# Designing a minibinder for a Kribbella immunity protein

The target is immunity protein 63 of a polymorphic toxin system, from Kribbella.

Target sequence: MRAAAVVETVGRIVEARWPTTEAERVGLFAEVGFLDVSGGDRHFTALGGKGQWSTYDDQFLGFSLFLFEGEARPRYDELRRLLIERFGAPLEEWGPAELPAIAWNVRDLVMSMYCHSDQANCVQLALEHAERSAASERRAGAGR

Starting binder: RLVVFLDTDIDPDIVDIFVDDADGNPQRVVLLLEPDDEGRLRVAAATVRIIGRGPAVVVPPDELDVELIYLPR

Computed backbone of the complex, before any changes:
Amino acid sequence: MRAAAVVETVGRIVEARWPTTEAERVGLFAEVGFLDVSGGDRHFTALGGKGQWSTYDDQFLGFSLFLFEGEARPRYDELRRLLIERFGAPLEEWGPAELPAIAWNVRDLVMSMYCHSDQANCVQLALEHAERSAASERRAGAGR
Amino acid sequence: RLVVFLDTDIDPDIVDIFVDDADGNPQRVVLLLEPDDEGRLRVAAATVRIIGRGPAVVVPPDELDVELIYLPR
């Protein structure tokens, strides 16, 4: 899988109407070529890697993908460059030099990416609905 | 130290959950799991976000104090 192909697919996802219902999620995932998208375990296969999607309050929240096994740092650096070219300046970058992370606000979404240059040696790429993510965190904090 | 309970009917590759730390602070933890040479699952990658304290950070698996427990059927 090429980093440019990942960025192209992300572009199609962020330009689409973000799903709310399970049927809408399945439709989007199928349209962009994600596989095994109907499983009750919330797993799917995409872009040469594996992913999991999540919900909040019975609404689609977003997903994480784990990509480029064995190639974390060079693929993270390449993806970072391409994603900045496509989506502009990130909202924030953080983490130590060997385990960097980055995020963007894109439309109603937060996109984040993490370099796991440790044992897994992979890139994690996540997209979540910003307001639903914030609501889920407020509920988690309020349970205190 | 985090304790993560896994469903015995599922052999998940990825776990994304809210759990409390030892002091009761809520965290969002995302784990990539993979089998070792003996078929037991281990954490291969992790991010941890302390709710209210900033963004998620990468935590190397050997620095993460986590126990994986399969629940009985």

Every structure and outcome here comes from computational prediction, and no binding has been measured.

## Design 1

Q: Is there any binding penalty from changing the binder's P to R at position 55 and V to I at position 58?

A: None is predicted, and no bonus either. R55 keeps proline's contact with target W94 and adds a salt bridge to target E92. I58 retains valine's partners, target L99, Y114 and H116, and reaches C115. Possibly offsetting this, binder A44 loses its backbone hydrogen bond to target A120. The starting binder remains the reference, meaning the best design so far.

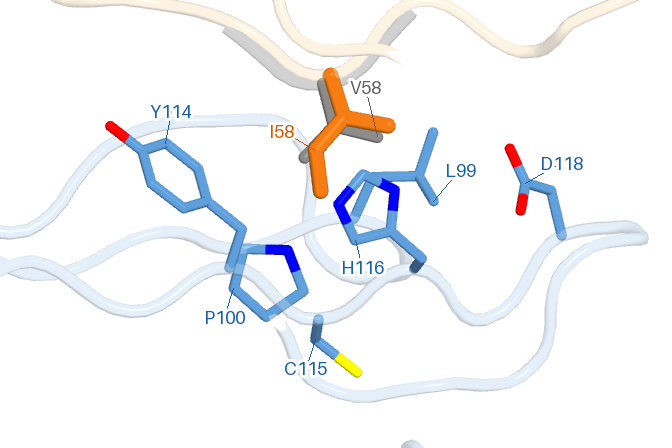
V to I at position 58 near target L99, Y114 and H116, with the old side chain gray, the new one orange and the target's residues blue. The close-ups each come from a single predicted structure, whose polar contacts are dashed; the description keeps to bonds found in a majority of the models.

## Design 2

Q: Say we substitute V to P at position 58 and P to D at position 60. Gain, loss or no real change?

A: A large predicted loss. Both loop positions let go of target L99, and P58 also leaves H116. D60 sits near target D118, so charge repulsion may compound the lost hydrophobic contact.

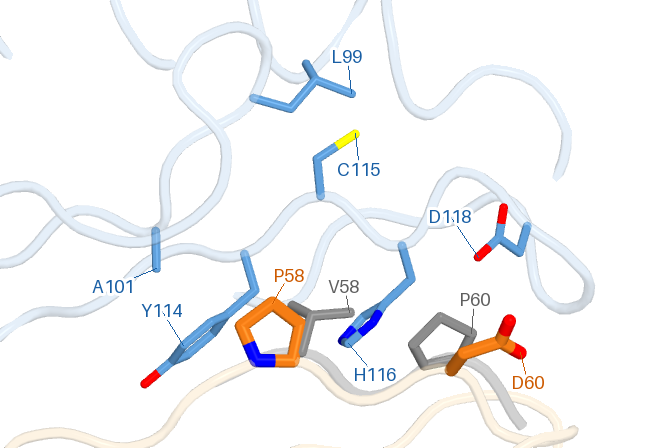
V to P at position 58 and P to D at position 60, near target L99, Y114 and D118.

## Design 3

Q: Is it true that R to M at position 28 and D to Q at position 62 leave binding unaffected?

A: No, predicted binding drops sharply, and the binder has no reliable placement. Neutral methionine cannot replace R28's salt bridge to target E128. That seems the likelier cause, since binder D62 only grazes target Q119.

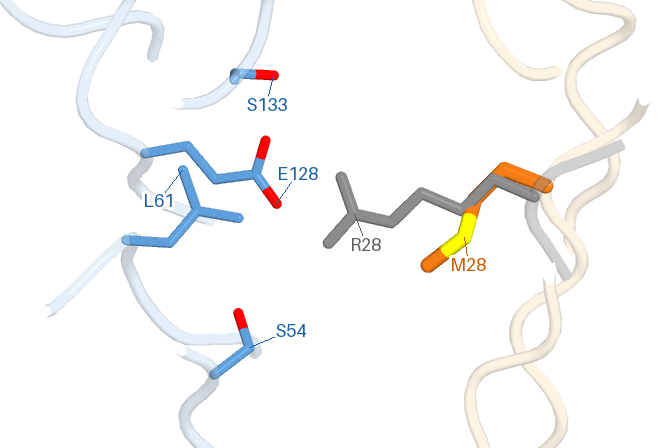
R to M at position 28, near target L61 and E128.

## Design 4

Q: If the reference acquires L to F at position 32 and A to L at position 45, which way does binding move?

A: Steeply downward, the model suggests, with no trustworthy complex. In the reference, L32 rests against target K50 and F66, and A45 against target H116. Both strand positions grow bulkier, but their effects cannot be separated.

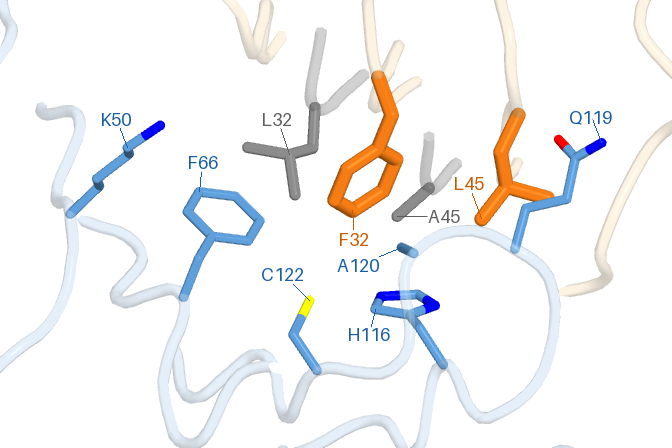
L to F at position 32 and A to L at position 45, near target K50, F66 and H116.

## Design 5

Q: Do E to A at position 34 and I to A at position 51 give the target a stronger partner?

A: No, a weaker one is predicted. A34 removes a negative charge near target E69 but makes no lasting contact. A51 scarcely reaches target E137, which isoleucine lies against. The lost packing may outweigh any relief from repulsion.

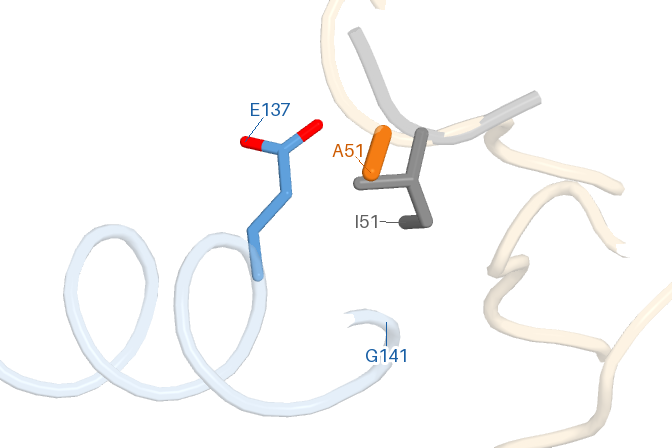
I to A at position 51, near target E137 and G141.

## Design 6

Q: Is there any penalty from R to Q at position 28 and I to T at position 51?

A: Yes, a heavy predicted penalty, and the binder's position becomes uncertain. Glutamine lacks the charge that pairs with target E128, while threonine offers target E137 less nonpolar surface than isoleucine. Either could contribute.

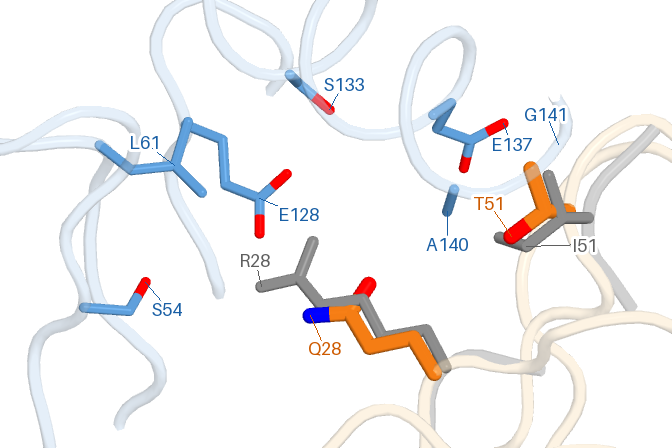
R to Q at position 28 and I to T at position 51, near target E128 and E137.

## Design 7

Q: Suppose we introduce F to Y at position 18 and R to E at position 28. Gain, loss or neither?

A: A large computed loss, with no dependable docking. Tyrosine adds a hydroxyl to the ring that meets target S136 and A140, and glutamate reverses the charge facing target E128. Every replacement of binder R28 accompanies a collapse, which suggests its salt bridge matters, though none is tested alone.

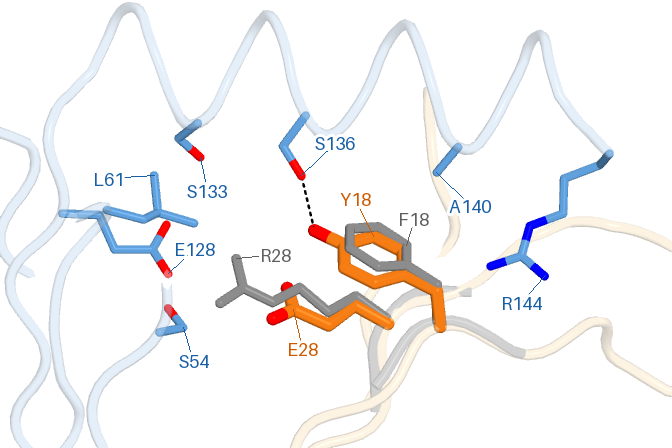
F to Y at position 18 and R to E at position 28, near target E128, S136 and A140.

## Design 8

Q: Is binding unaffected by P to F at position 12 and V to I at position 30?

A: Yes, predicted binding is essentially unchanged. F12 lies against target H43 and K50, where proline only brushes H43. However, I30 has looser contact with target F66 than valine does, and K50's salt bridge shifts from binder D13 to binder E34. Gains and losses may cancel, and neither substitution is kept.

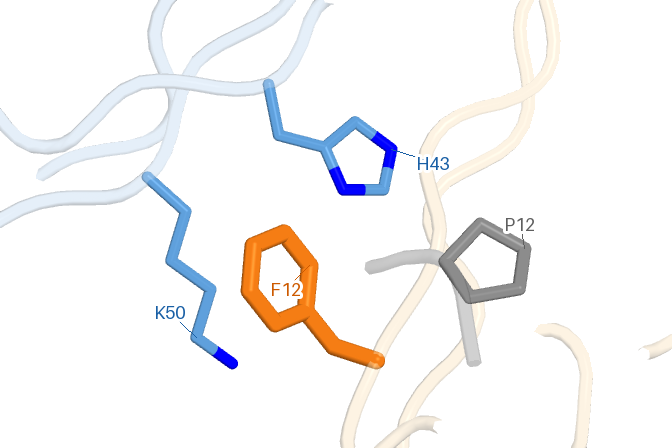
P to F at position 12 near target H43 and K50, with the old binder overlaid on the new pose.

## Design 9

Q: With D to Y at position 20 and P to E at position 26, where does binding go?

A: Downward, in the prediction. Y20, like the aspartate, merely skims the target around R144. E26 keeps target A140 and hydrogen bonds to the G141 backbone, but gives up proline's packing against R144, which may be worth more.

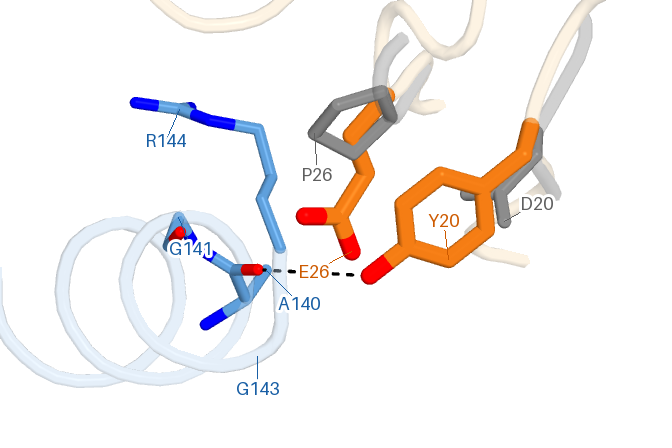
D to Y at position 20 and P to E at position 26, near target A140, G141 and R144.

## Design 10

Q: Would L to K at position 32 and E to R at position 34 make a stronger partner?

A: No, an equivalent one is expected. Both new residues form salt bridges with target E69, and K32 keeps leucine's contact with target F66 while losing K50. Exposed salt bridges often bring little net benefit, which may apply here. The reference stands.

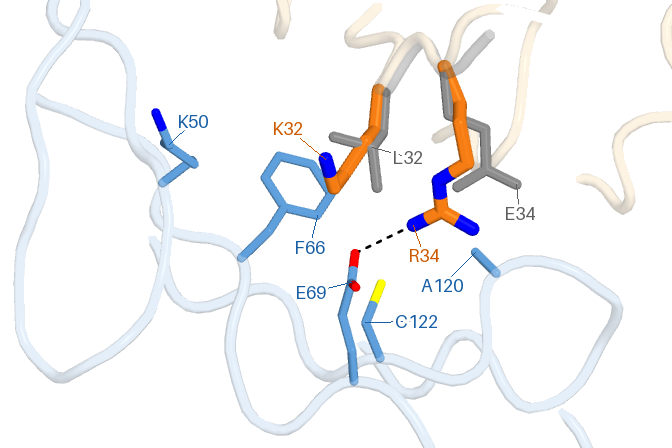
L to K at position 32 and E to R at position 34, near target K50, F66 and E69.

## Design 11

Q: Do A to K at position 46 and R to I at position 49 carry a penalty?

A: Yes, a severe predicted one, and the model cannot settle on a complex. Isoleucine cannot reproduce R49's salt bridge to target E137. Lysine puts a long, charged chain where alanine just reaches target H116. Either change could be responsible.

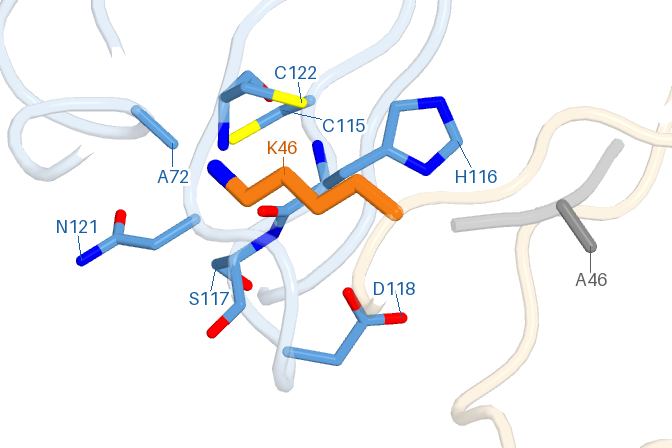
A to K at position 46 near target C115, H116 and D118, with the variant overlaid on the earlier design's pose.

## Design 12

Q: Say we make F to L at position 18 and A to G at position 45. Gain, loss or no change?

A: A predicted loss. L18 holds target A140 but loses the ring's contact with S136, and G45 largely withdraws from target H116. Both smaller residues probably leave the interface less well filled.

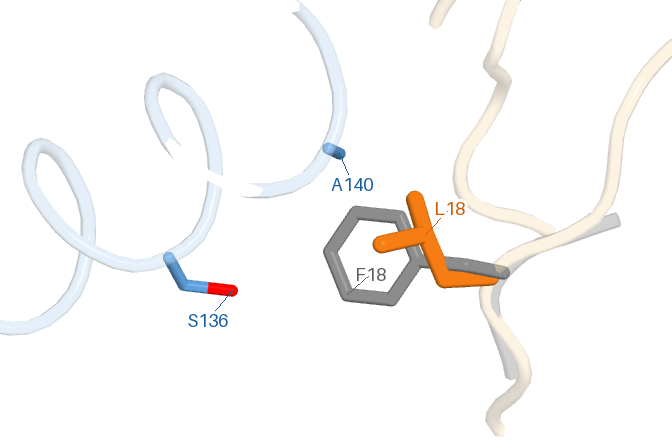
F to L at position 18, near target S136 and A140.

## Design 13

Q: Is it true that L to F at position 32 and P to M at position 60 make no difference?

A: No, computed binding falls a long way, leaving no credible arrangement. Phenylalanine enlarges the side chain facing target K50 and F66, while flexible methionine replaces the rigid proline against target L99. The contacts cannot show which matters more.

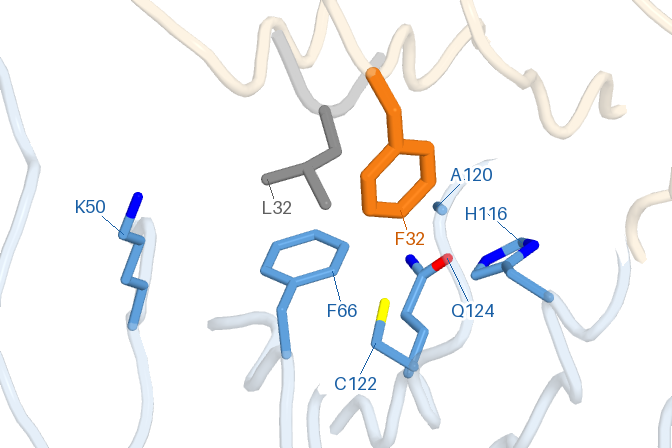
L to F at position 32, near target K50, F66 and C122.

## Design 14

Q: If the reference takes on I to R at position 10 and R to K at position 49, which way does binding move?

A: Upward, by prediction. Isoleucine hardly reaches target D41, whereas R10 lies against it and forms a salt bridge. K49 preserves arginine's packing and charge pairing with target E137. The added bridge is a plausible explanation, though it is not isolated. Both substitutions enter the new reference.

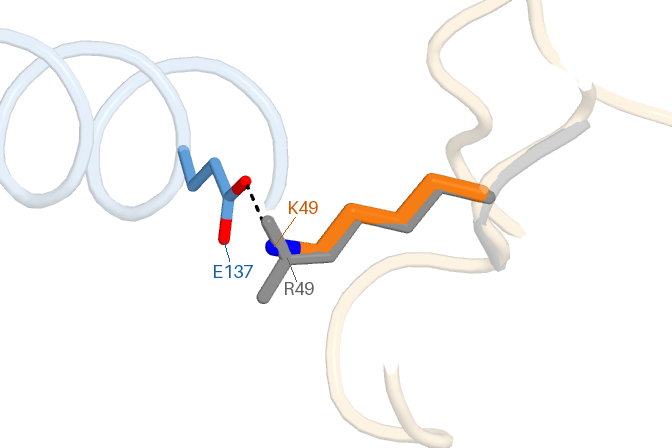
R to K at position 49, beside target E137.

## Design 15

Q: Do V to H at position 59 and P to H at position 61 give the target a stronger partner?

A: No, a much weaker one in the model. Position 59 has no stable target contact either way, and H61 adds a hydrogen bond to proline's partner, target Q119. Yet binder V58 and P60 both lose target L99, suggesting that the loop's fit matters more than the extra bond.

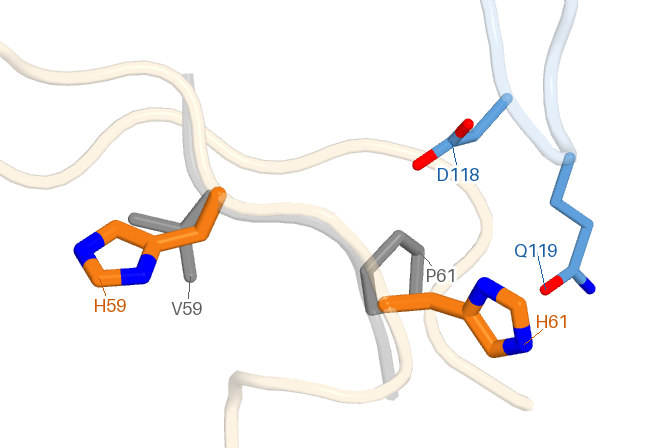
V to H at position 59 and P to H at position 61, near target D118 and Q119.

## Design 16

Q: Is there a cost to L to F at position 32 and V to L at position 59?

A: Yes, a large predicted cost, with the binding mode unresolved. In the reference, L32 meets target F66 and V59 makes no persistent target contact. Phenylalanine may fit poorly in this version of the binder, or leucine may disturb the loop.

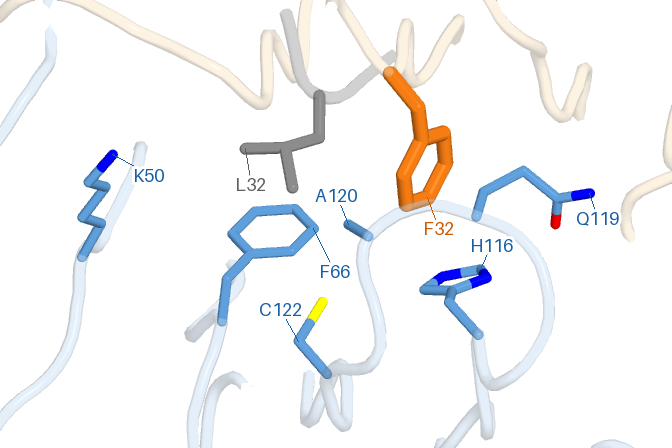
L to F at position 32, near target K50, F66 and A120.

## Design 17

Q: Suppose we add P to F at position 12 and E to L at position 34. Gain, loss or neither?

A: A predicted gain. F12 again covers target H43 and K50. L34 removes the charge near target E69 and also settles against K50, which binder D13 and I14 release. Lysine's long hydrocarbon stem plausibly suits these nonpolar neighbors. Since F12 brings no net gain in design 8, its context may matter. Both substitutions join the reference.

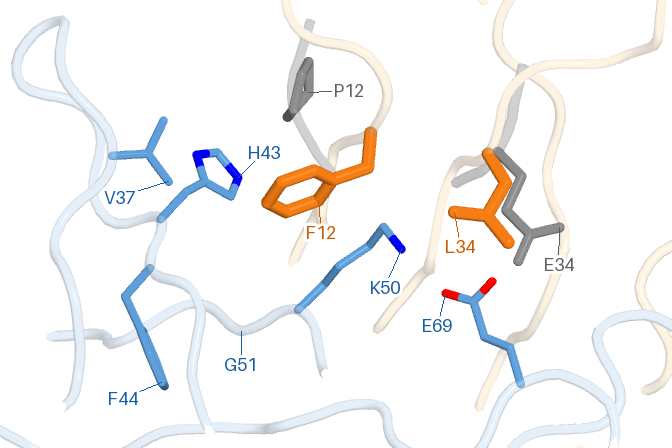
P to F at position 12 and E to L at position 34 near target H43, K50 and E69, with the old binder overlaid on the new pose.

## Design 18

Q: Is binding indifferent to R to A at position 10 and F to E at position 12?

A: No, it is expected to drop. A10 gives up arginine's contacts with target V37, D41 and H43. E12 forms a salt bridge with target K50 but loses H43, and binder L34 leaves K50. The new charge pair apparently cannot make up for these losses.

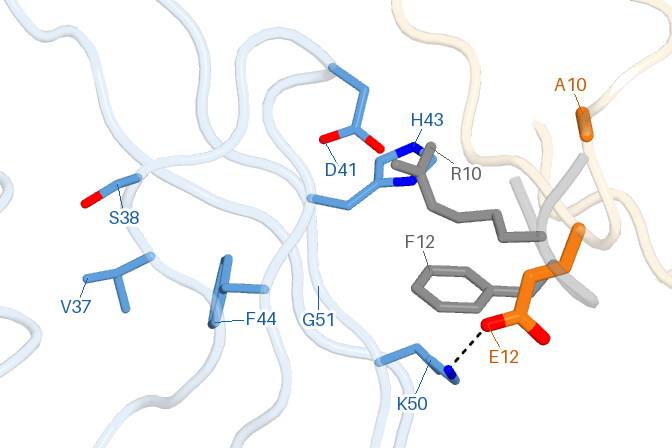
R to A at position 10 and F to E at position 12, near target D41, H43 and K50.

## Design 19

Q: With D to A at position 13 and L to F at position 32, which direction does binding take?

A: Upward, the model predicts. A13 surrenders aspartate's hydrogen bond to target H43, but F32 extends beyond leucine's contact with target F66 to K50, E69, A120 and C122. Binder F12 also gains target T45, and L34 gains E69. Because F32 appears in three much weaker designs, its fit probably depends on its companions, perhaps F12, A13 and L34. Both substitutions are kept.

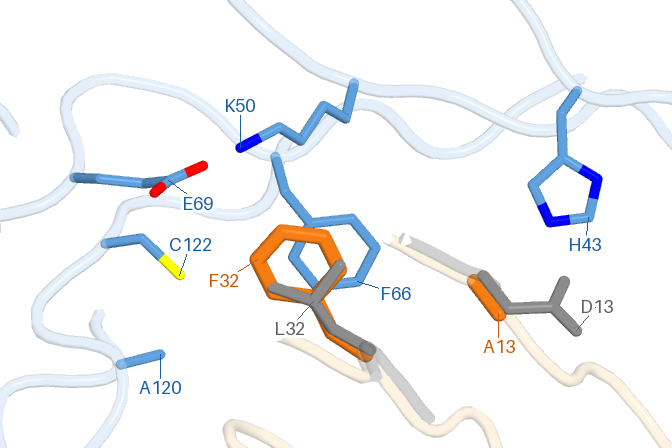
D to A at position 13 and L to F at position 32, near target H43, K50, F66 and E69.

## The final binder

Design 19 is the best overall, with a confidently modelled interface and far better predicted binding than the start. It carries the substitutions from designs 14, 17 and 19.

Final sequence: RLVVFLDTDRDFAIVDIFVDDADGNPQRVVLFLLPDDEGRLRVAAATVKIIGRGPAVVVPPDELDVELIYLPR

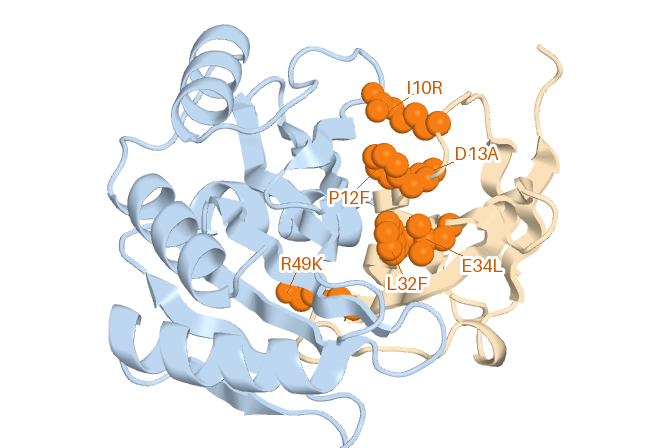
The whole final complex, with the target pale blue, the binder pale orange and side chains that differ from the start as orange spheres.

## What the target wants

The predictions favor positive binder side chains opposite the target's acids: R10 at D41, R28 at E128, and lysine or arginine at position 49 for E137. They also favor a nonpolar group of binder F12, I14, F32 and L34 around target H43, K50 and F66, with F32 favored only in the final setting.

Binder F18, P26 and I51 supply packing along target S136, E137, A140 and R144, and small A45 meets target H116. Binder V58 and P60 hold target L99, while binder I14, G24, A44 and A56 provide backbone hydrogen bonds.

The predictions argue against removing those positive charges, shrinking binder F18 or I51, placing an acid at position 60 near target D118, or pulling that loop off L99. Extra salt bridges or hydrogen bonds bring no predicted gain in several designs that also lose packing. All substitutions are tested in pairs, so these preferences remain inferences.